Nanobody design against a Lachnospiraceae WXG100 protein

The target was a WXG100 family type VII secretion target from Lachnospiraceae.

Target sequence: MAKKITVTTQSLRSKKSNLENKNQQLSNKISKLVEAEAKLNQQWDGEANDKFHAAFNADKAKMDKFHAAIQKYCTSLENIIKQYEKTEQANAQIASKRTYH

Starting nanobody (VHH), numbered sequentially like the target: QVQLQESGGGLVQAGGSLRLSCVASGRTDSLLAMVWFRQAPGKERKFVAAIMGGRTNYAESVKGRFTISRDNAKNTVHLQMNSLKPEDTAVYYCHSISYETQEEYWGKGTQVTVSS

A model of the two together, with the target as the first chain:
Amino acid sequence: MAKKITVTTQSLRSKKSNLENKNQQLSNKISKLVEAEAKLNQQWDGEANDKFHAAFNADKAKMDKFHAAIQKYCTSLENIIKQYEKTEQANAQIASKRTYH
Amino acid sequence: QVQLQESGGGLVQAGGSLRLSCVASGRTDSLLAMVWFRQAPGKERKFVAAIMGGRTNYAESVKGRFTISRDNAKNTVHLQMNSLKPEDTAVYYCHSISYETQEEYWGKGTQVTVSS
Repeated sequence: MAKKITVTTQSLRSKKSNLENKNQQLSNKISKLVEAEAKLNQQWDGEANDKFHAAFNADKAKMDKFHAAIQKYCTSLENIIKQYEKTEQANAQIASKRTYH
Repeated sequence: QVQLQESGGGLVQAGGSLRLSCVASGRTDSLLAMVWFRQAPGKERKFVAAIMGGRTNYAESVKGRFTISRDNAKNTVHLQMNSLKPEDTAVYYCHSISYETQEEYWGKGTQVTVSS
């Protein structure tokens, strides 16, 4: 019983950590793309590139929305994990009182 | 380490057509866009056309006459140049940037000469 609950919360925390790491990688890539697009715009002197820049910003906005959605999902998952951890801690205290070994 | 190679330049009469190609090789998966520039003798390098994803942009002086396209299978970008004018005479350069390294890459250029 305590072993099964512990494995479940470890698995959920591992999955949340992986999502957070991937979401940070997405944030870093967005920053790199913005920097590179700015350098390209400096090379386009004299010609309006407003359509190109607008299209890039639309793509950036989609990525920002996806990043924000993953953040919200991770917050919800954290709340679920905290509930399971409370149950896990309570069960471990019961087992300790019974000299569980 | 990206190498860009242009080809397809040459001598053509006014009103004629040429098709330029830029082949990208090496670590091309982080290239943001493919851009054509041109430089006439004694002039500054000027923007011609760009493709990023499926989106294109053109200098006003070439709209309706030039078309940029991409062949993803061959890492090749094309510039179809129609209704050529003597003022299109220039060395045409292919250009890109890696968003991972922020390194800029330029081809060696290909000469386009339009005679009247």

All structures and binding effects here were computed, not measured, and may be mistaken.

The first variant, L32→I in the binder's CDR1, left predicted affinity about the same. Leucine had rested against the target's helical residues A36, E37 and L40. Isoleucine kept those contacts and added L33, while binder A50 lost touch with target F52. The site seemed to accept either hydrophobic isomer, and the starting design remained the reference.

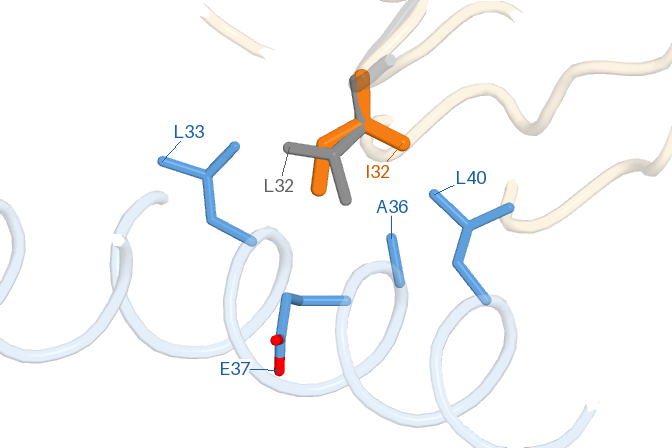
Binder L32→I beside target L33, A36, E37 and L40, with the old side chain in gray, the new one in orange and target residues in blue. Throughout, dashed lines are the polar contacts of just the one model drawn; the discussion ignores those that don't recur across predictions.

Q102→S in CDR3 was disfavored by the calculation. The glutamine had hydrogen-bonded to the backbone of target K32 and lain against E35 and A36. The variant could not be placed reliably on the target, but serine was probably too short to reach that backbone.

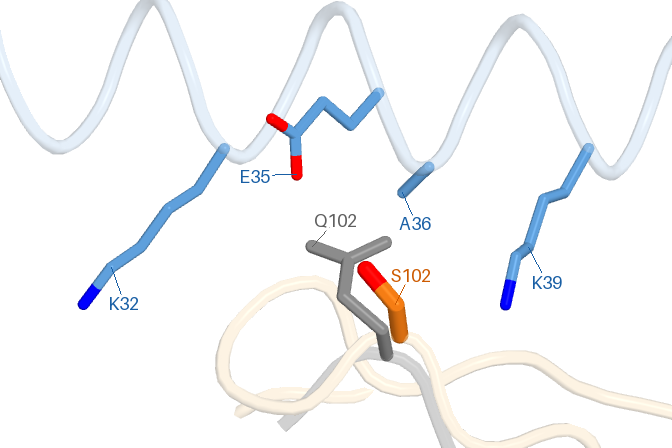
Binder Q102→S with target K32, E35, A36 and K39.

Swapping I97→Q, also in CDR3, brought a large predicted loss. Isoleucine had sat against target A36, K39 and L40, a patch formed by small and aliphatic side chains and a lysine's hydrocarbon stem. No trustworthy binding mode emerged, and a polar amide may have been costly to bury there.

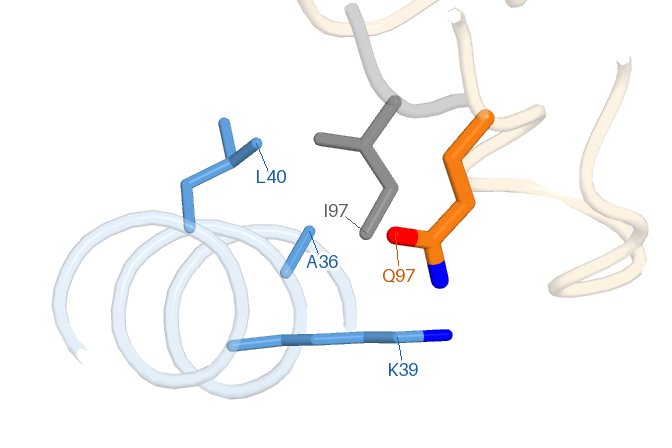
The binder's I97→Q swap near target A36, K39 and L40.

With M52→I in CDR2, predicted affinity decreased. Methionine had contacted the rings of target F52 and F56. The new complex was too uncertain to read, though a shorter, β-branched side chain plausibly followed those rings less well than flexible methionine.

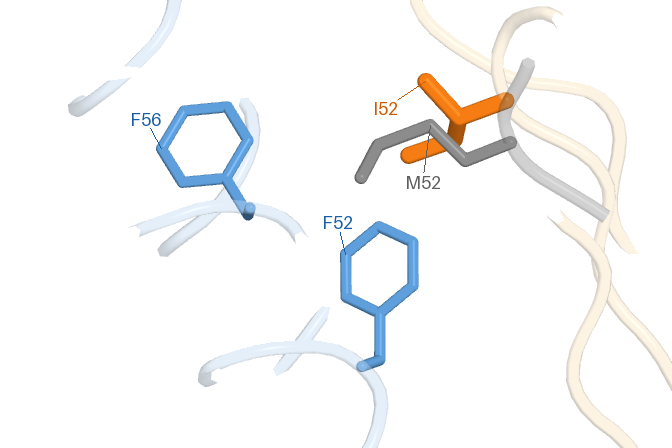
Target F52 and F56 around binder M52→I.

Q102→D was strongly disfavored by the calculation, and its position on the target was unresolved. Unlike glutamine, aspartate could not donate a hydrogen bond to the backbone of target K32. It would also have put a negative charge near target E35, which may explain why it fared worse than serine.

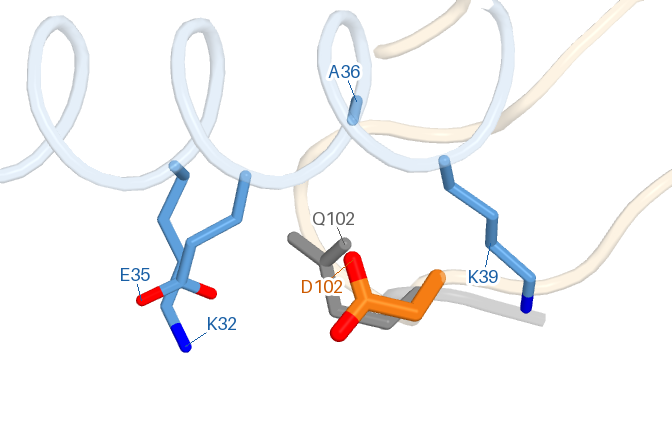
Binder Q102→D alongside target K32, E35, A36 and K39.

Combining A59→F in CDR2 with I97→P and Y99→F in CDR3 gave a large predicted loss. Binder A59 had only grazed target E47, whereas I97 had covered the patch around L40, and Y99 had lain along K29, K32 and L33. Proline may have distorted the loop, but with no dependable model of the complex, the added bulk at 59 and the missing hydroxyl at 99 could not be excluded.

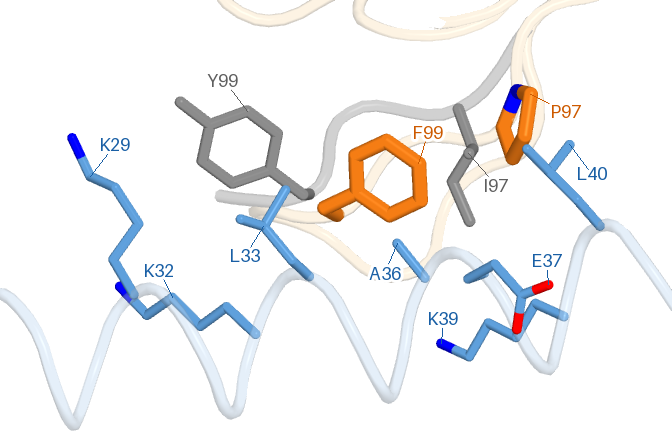
Binder Y99→F and I97→P, laid onto the earlier design's pose, with target K29, K32, L33, A36, E37, K39 and L40.

The variant carrying S30→D in CDR1, M52→K in CDR2 and E104→D in CDR3 lowered predicted affinity. Binder S30 had made no lasting contact, M52 had touched target F52 and F56, and E104 had hydrogen-bonded to target Q43. A charge in the aromatic patch or a shorter reach toward Q43 could have been responsible, but the placement was uncertain and neither swap was tested alone.

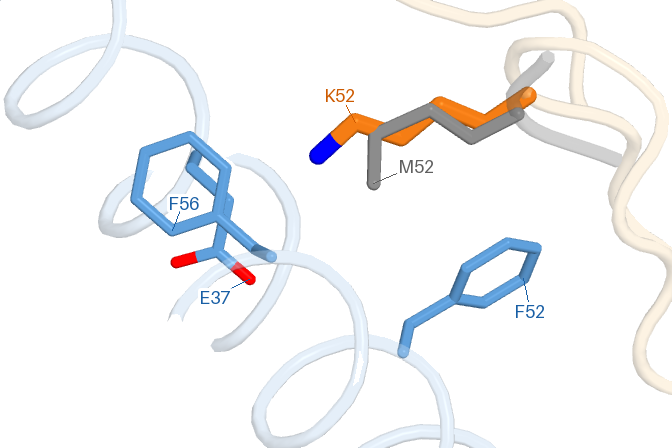
Binder M52→K near target E37, F52 and F56.

D29→F in CDR1, together with Y99→W and E104→D, was a predicted loss. Binder D29 had no consistent partner, while the other swaps enlarged the ring beside target K29, K32 and L33 and shortened the side chain bonded to Q43. The complex was again poorly defined, so the cause remained open.

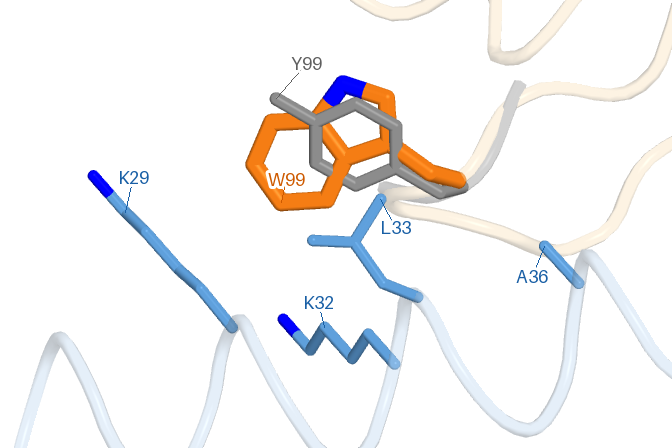
The binder's Y99→W swap with target K29, K32, L33 and A36.

Predicted affinity decreased sharply with Q102→E. Glutamate kept glutamine's length and nearly its shape, so although no reliable pose was found, the comparison pointed to chemistry. The likely costs were those suggested for aspartate: no donor for the backbone of target K32, and repulsion from target E35.

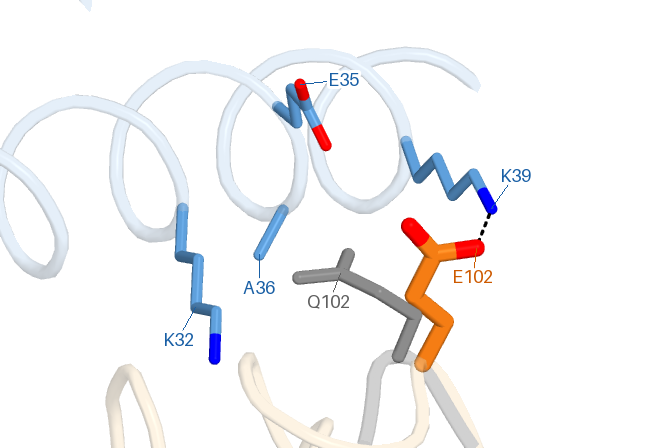
Target K32, E35, A36 and K39 around binder Q102→E.

G53→F in CDR2 was favored by the calculation. Glycine had made no persistent contact, whereas the phenylalanine ring reached target L33, F56 and D59. It appeared to cover unused, partly hydrophobic surface next to the patch held by binder M52. This variant became the reference.

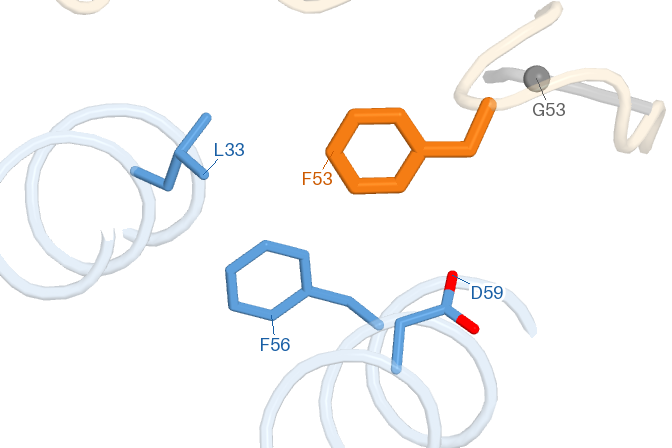
Binder G53→F with target L33, F56 and D59.

On that background, R55→H in CDR2 produced a predicted loss. Arginine had formed a salt bridge with target D59, despite lying near the like charge of K62. Histidine instead hydrogen-bonded to D59 and touched A55. In this setting, giving up the ion pair apparently cost more than relieving the repulsion returned, and the swap was set aside.

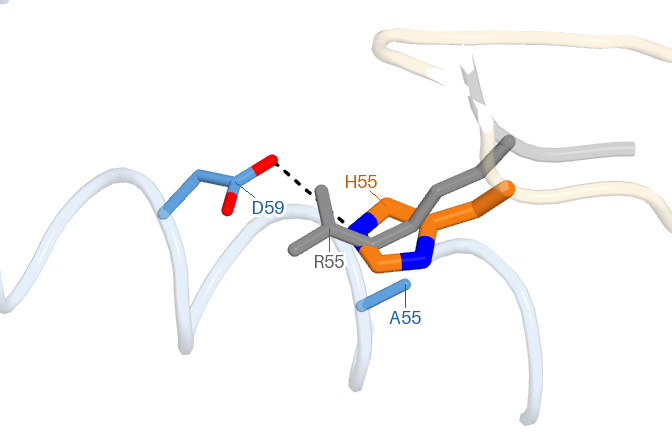
Binder R55→H next to target A55 and D59.

The calculation heavily disfavored I97→M, which yielded no credible binding geometry. Methionine was still hydrophobic, so nonpolar character alone was evidently not enough against target A36, K39 and L40. Isoleucine's compact, branched shape may have mattered for the fit or for holding CDR3 in place.

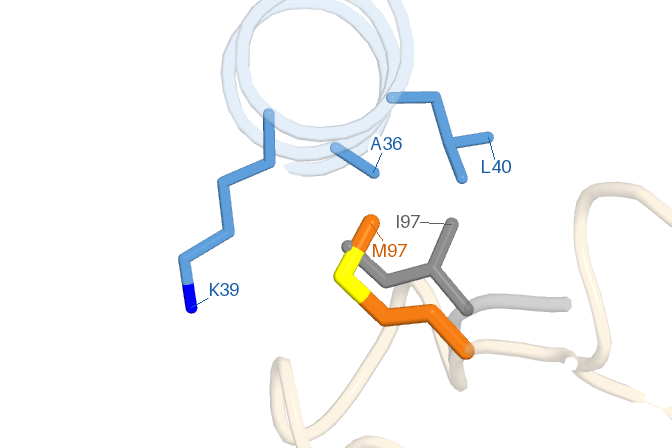
The binder's I97→M swap beside target A36, K39 and L40.

I97→Y caused a steep drop in predicted affinity. Its contacts could not be established, but a tyrosine ring was probably too bulky for the space isoleucine had filled against target A36, K39 and L40. Together with glutamine and methionine, it suggested a site with strict shape requirements.

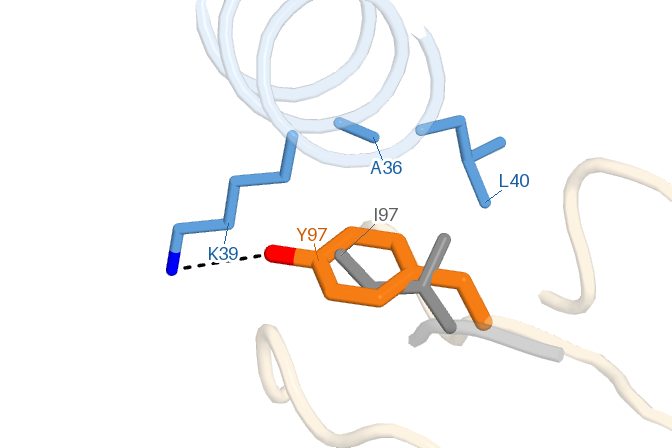
Target A36, K39 and L40 around binder I97→Y.

N57→V in CDR2 gave a predicted gain. Asparagine had hydrogen-bonded to the backbone of target A48 and touched F52. Valine gave up that bond and nestled against A48, K51 and F52. Elsewhere, binder A33 met target F52, and binder V35 gained contact with target L40 as binder L32 lost it. Nonpolar packing seemed worth more here than the hydrogen bond, and the reference now carried both G53→F and N57→V.

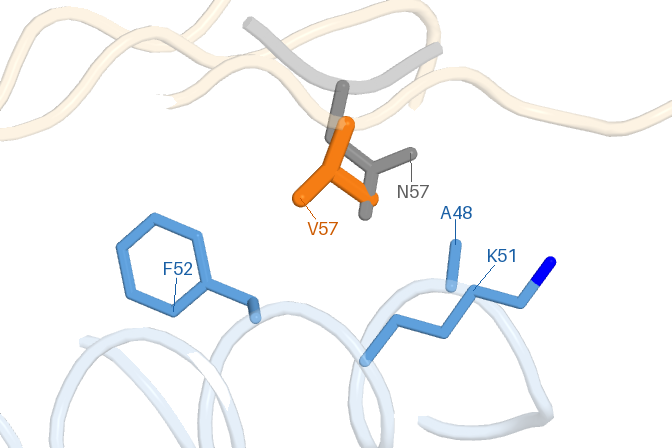
Binder N57→V with target A48, K51 and F52.

Making M52→L, Q102→G and E104→S together led to a large predicted loss. Leucine still touched target F52 and F56, but lost methionine's contact with A55. Glutamine had been bonded to the backbone of target K32 and A36 and had lain against E35, A36 and K39, whereas glycine only brushed K39. Serine scarcely reached target Q43, glutamate's hydrogen-bond partner. Every site lost contact, so no single swap could be blamed.

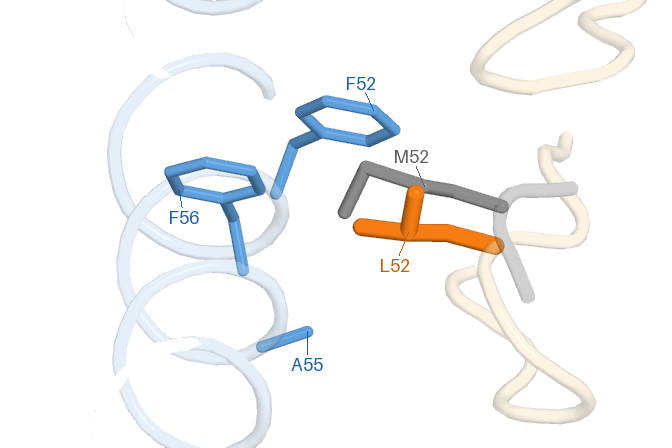
Binder M52→L beside target F52, A55 and F56.

Y99→W on its own was strongly disfavored by the calculation. Tryptophan still lay against target K29, K32 and L33, but tyrosine's hydrogen bond to K29 was gone. So were the salt bridge from binder E100 to target K32 and the contact of binder V35 with target L40. Binder L32 regained L40, and binder Q102 added a backbone hydrogen bond with target K39. The larger ring may have shifted the loop at the expense of its polar contacts with K29 and K32.

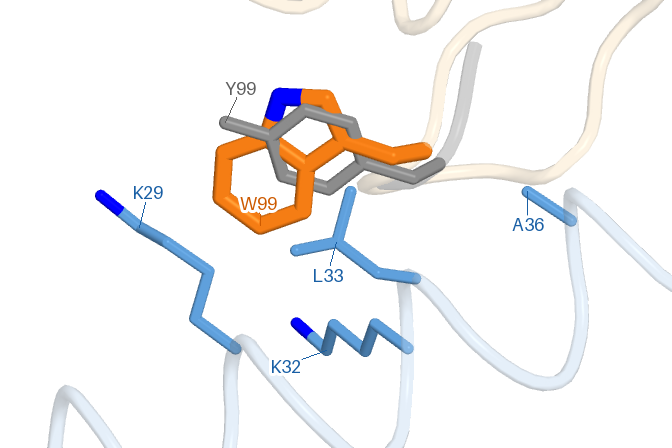
Binder Y99→W against target K29, K32, L33 and A36.

With S30→D and V35→I in CDR1 and R55→H in CDR2, predicted affinity increased. Binder position 30 still made no stable contact. Isoleucine touched target L40 and W44 as valine had, and binder L32 recovered its contact with L40. Histidine stayed against target A55 and D59, replacing the salt bridge with a hydrogen bond and removing the like-charge pairing with K62. Fuller packing around L40 was a plausible explanation, since R55→H alone had been disfavored on an earlier reference, but the contributions were not separated. All three swaps entered the reference.

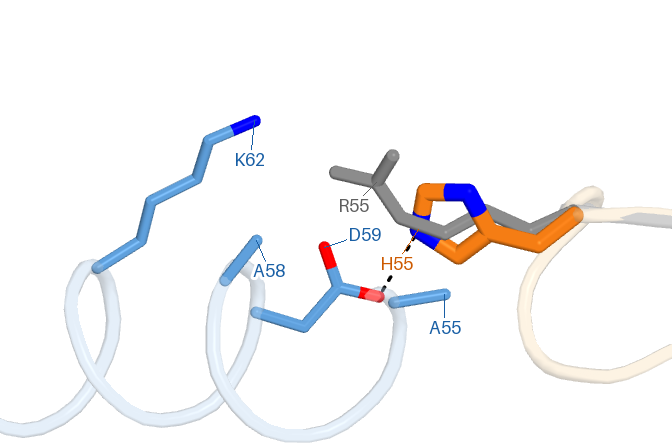
Binder R55→H with target A55, A58, D59 and K62.

A50→D in CDR2 resulted in a large predicted loss. The alanine had been tucked against target F52. The variant had no well-defined pose, but a carboxylate in that tight, nonpolar spot would probably have shed water without finding a compensating partner.

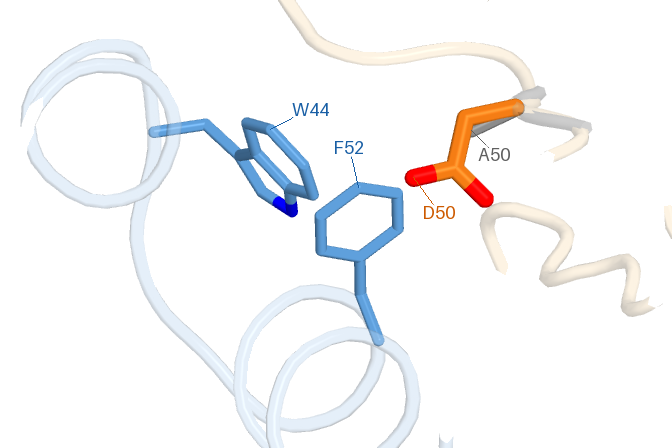
Binder A50→D, laid onto the earlier design's pose, near target W44 and F52.

The best design overall carried S30→D, V35→I, G53→F, R55→H and N57→V. Its predicted affinity was far higher than that of the start, and its interface was modelled with moderate confidence.

Final sequence: QVQLQESGGGLVQAGGSLRLSCVASGRTDDLLAMIWFRQAPGKERKFVAAIMFGHTVYAESVKGRFTISRDNAKNTVHLQMNSLKPEDTAVYYCHSISYETQEEYWGKGTQVTVSS

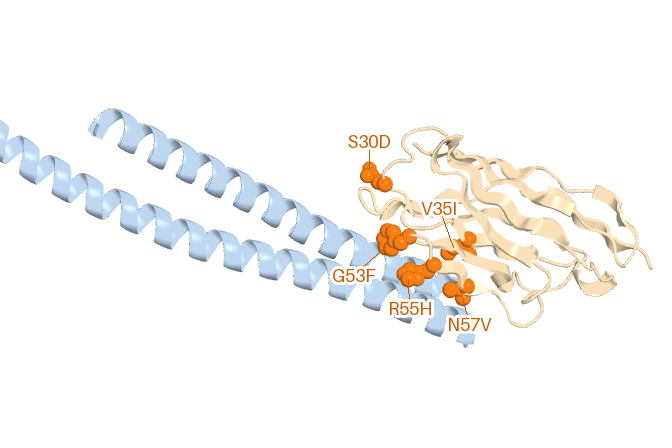
The whole final complex, with the target in pale blue, the binder in pale orange and the side chains that differ from the start as orange spheres.

Overall, the predictions favored close-fitting nonpolar side chains over the target's L40, W44, F52 and F56. In the binder, that meant isoleucine at 97, leucine or isoleucine at 32, small alanine at 50, flexible methionine at 52 and valine at 57, with I35 and framework F37 and F47 against target W44. Phenylalanine was favored at binder position 53, although only its contact with target D59 persisted in the final model.

Around this core, the predictions favored keeping the binder's polar contacts: Y99 with target K29, E100 with K32, the neutral amide of Q102 with the helix backbone, and E104 with Q43, though positions 100 and 104 were never varied alone. Binder position 55 offered a polar partner to target D59, with histidine favored only in combination. The swaps to avoid, according to the calculations, were acids at binder positions 50 and 102, serine at 102, isoleucine at 52, tryptophan at 99, and polar, unbranched or aromatic replacements for I97.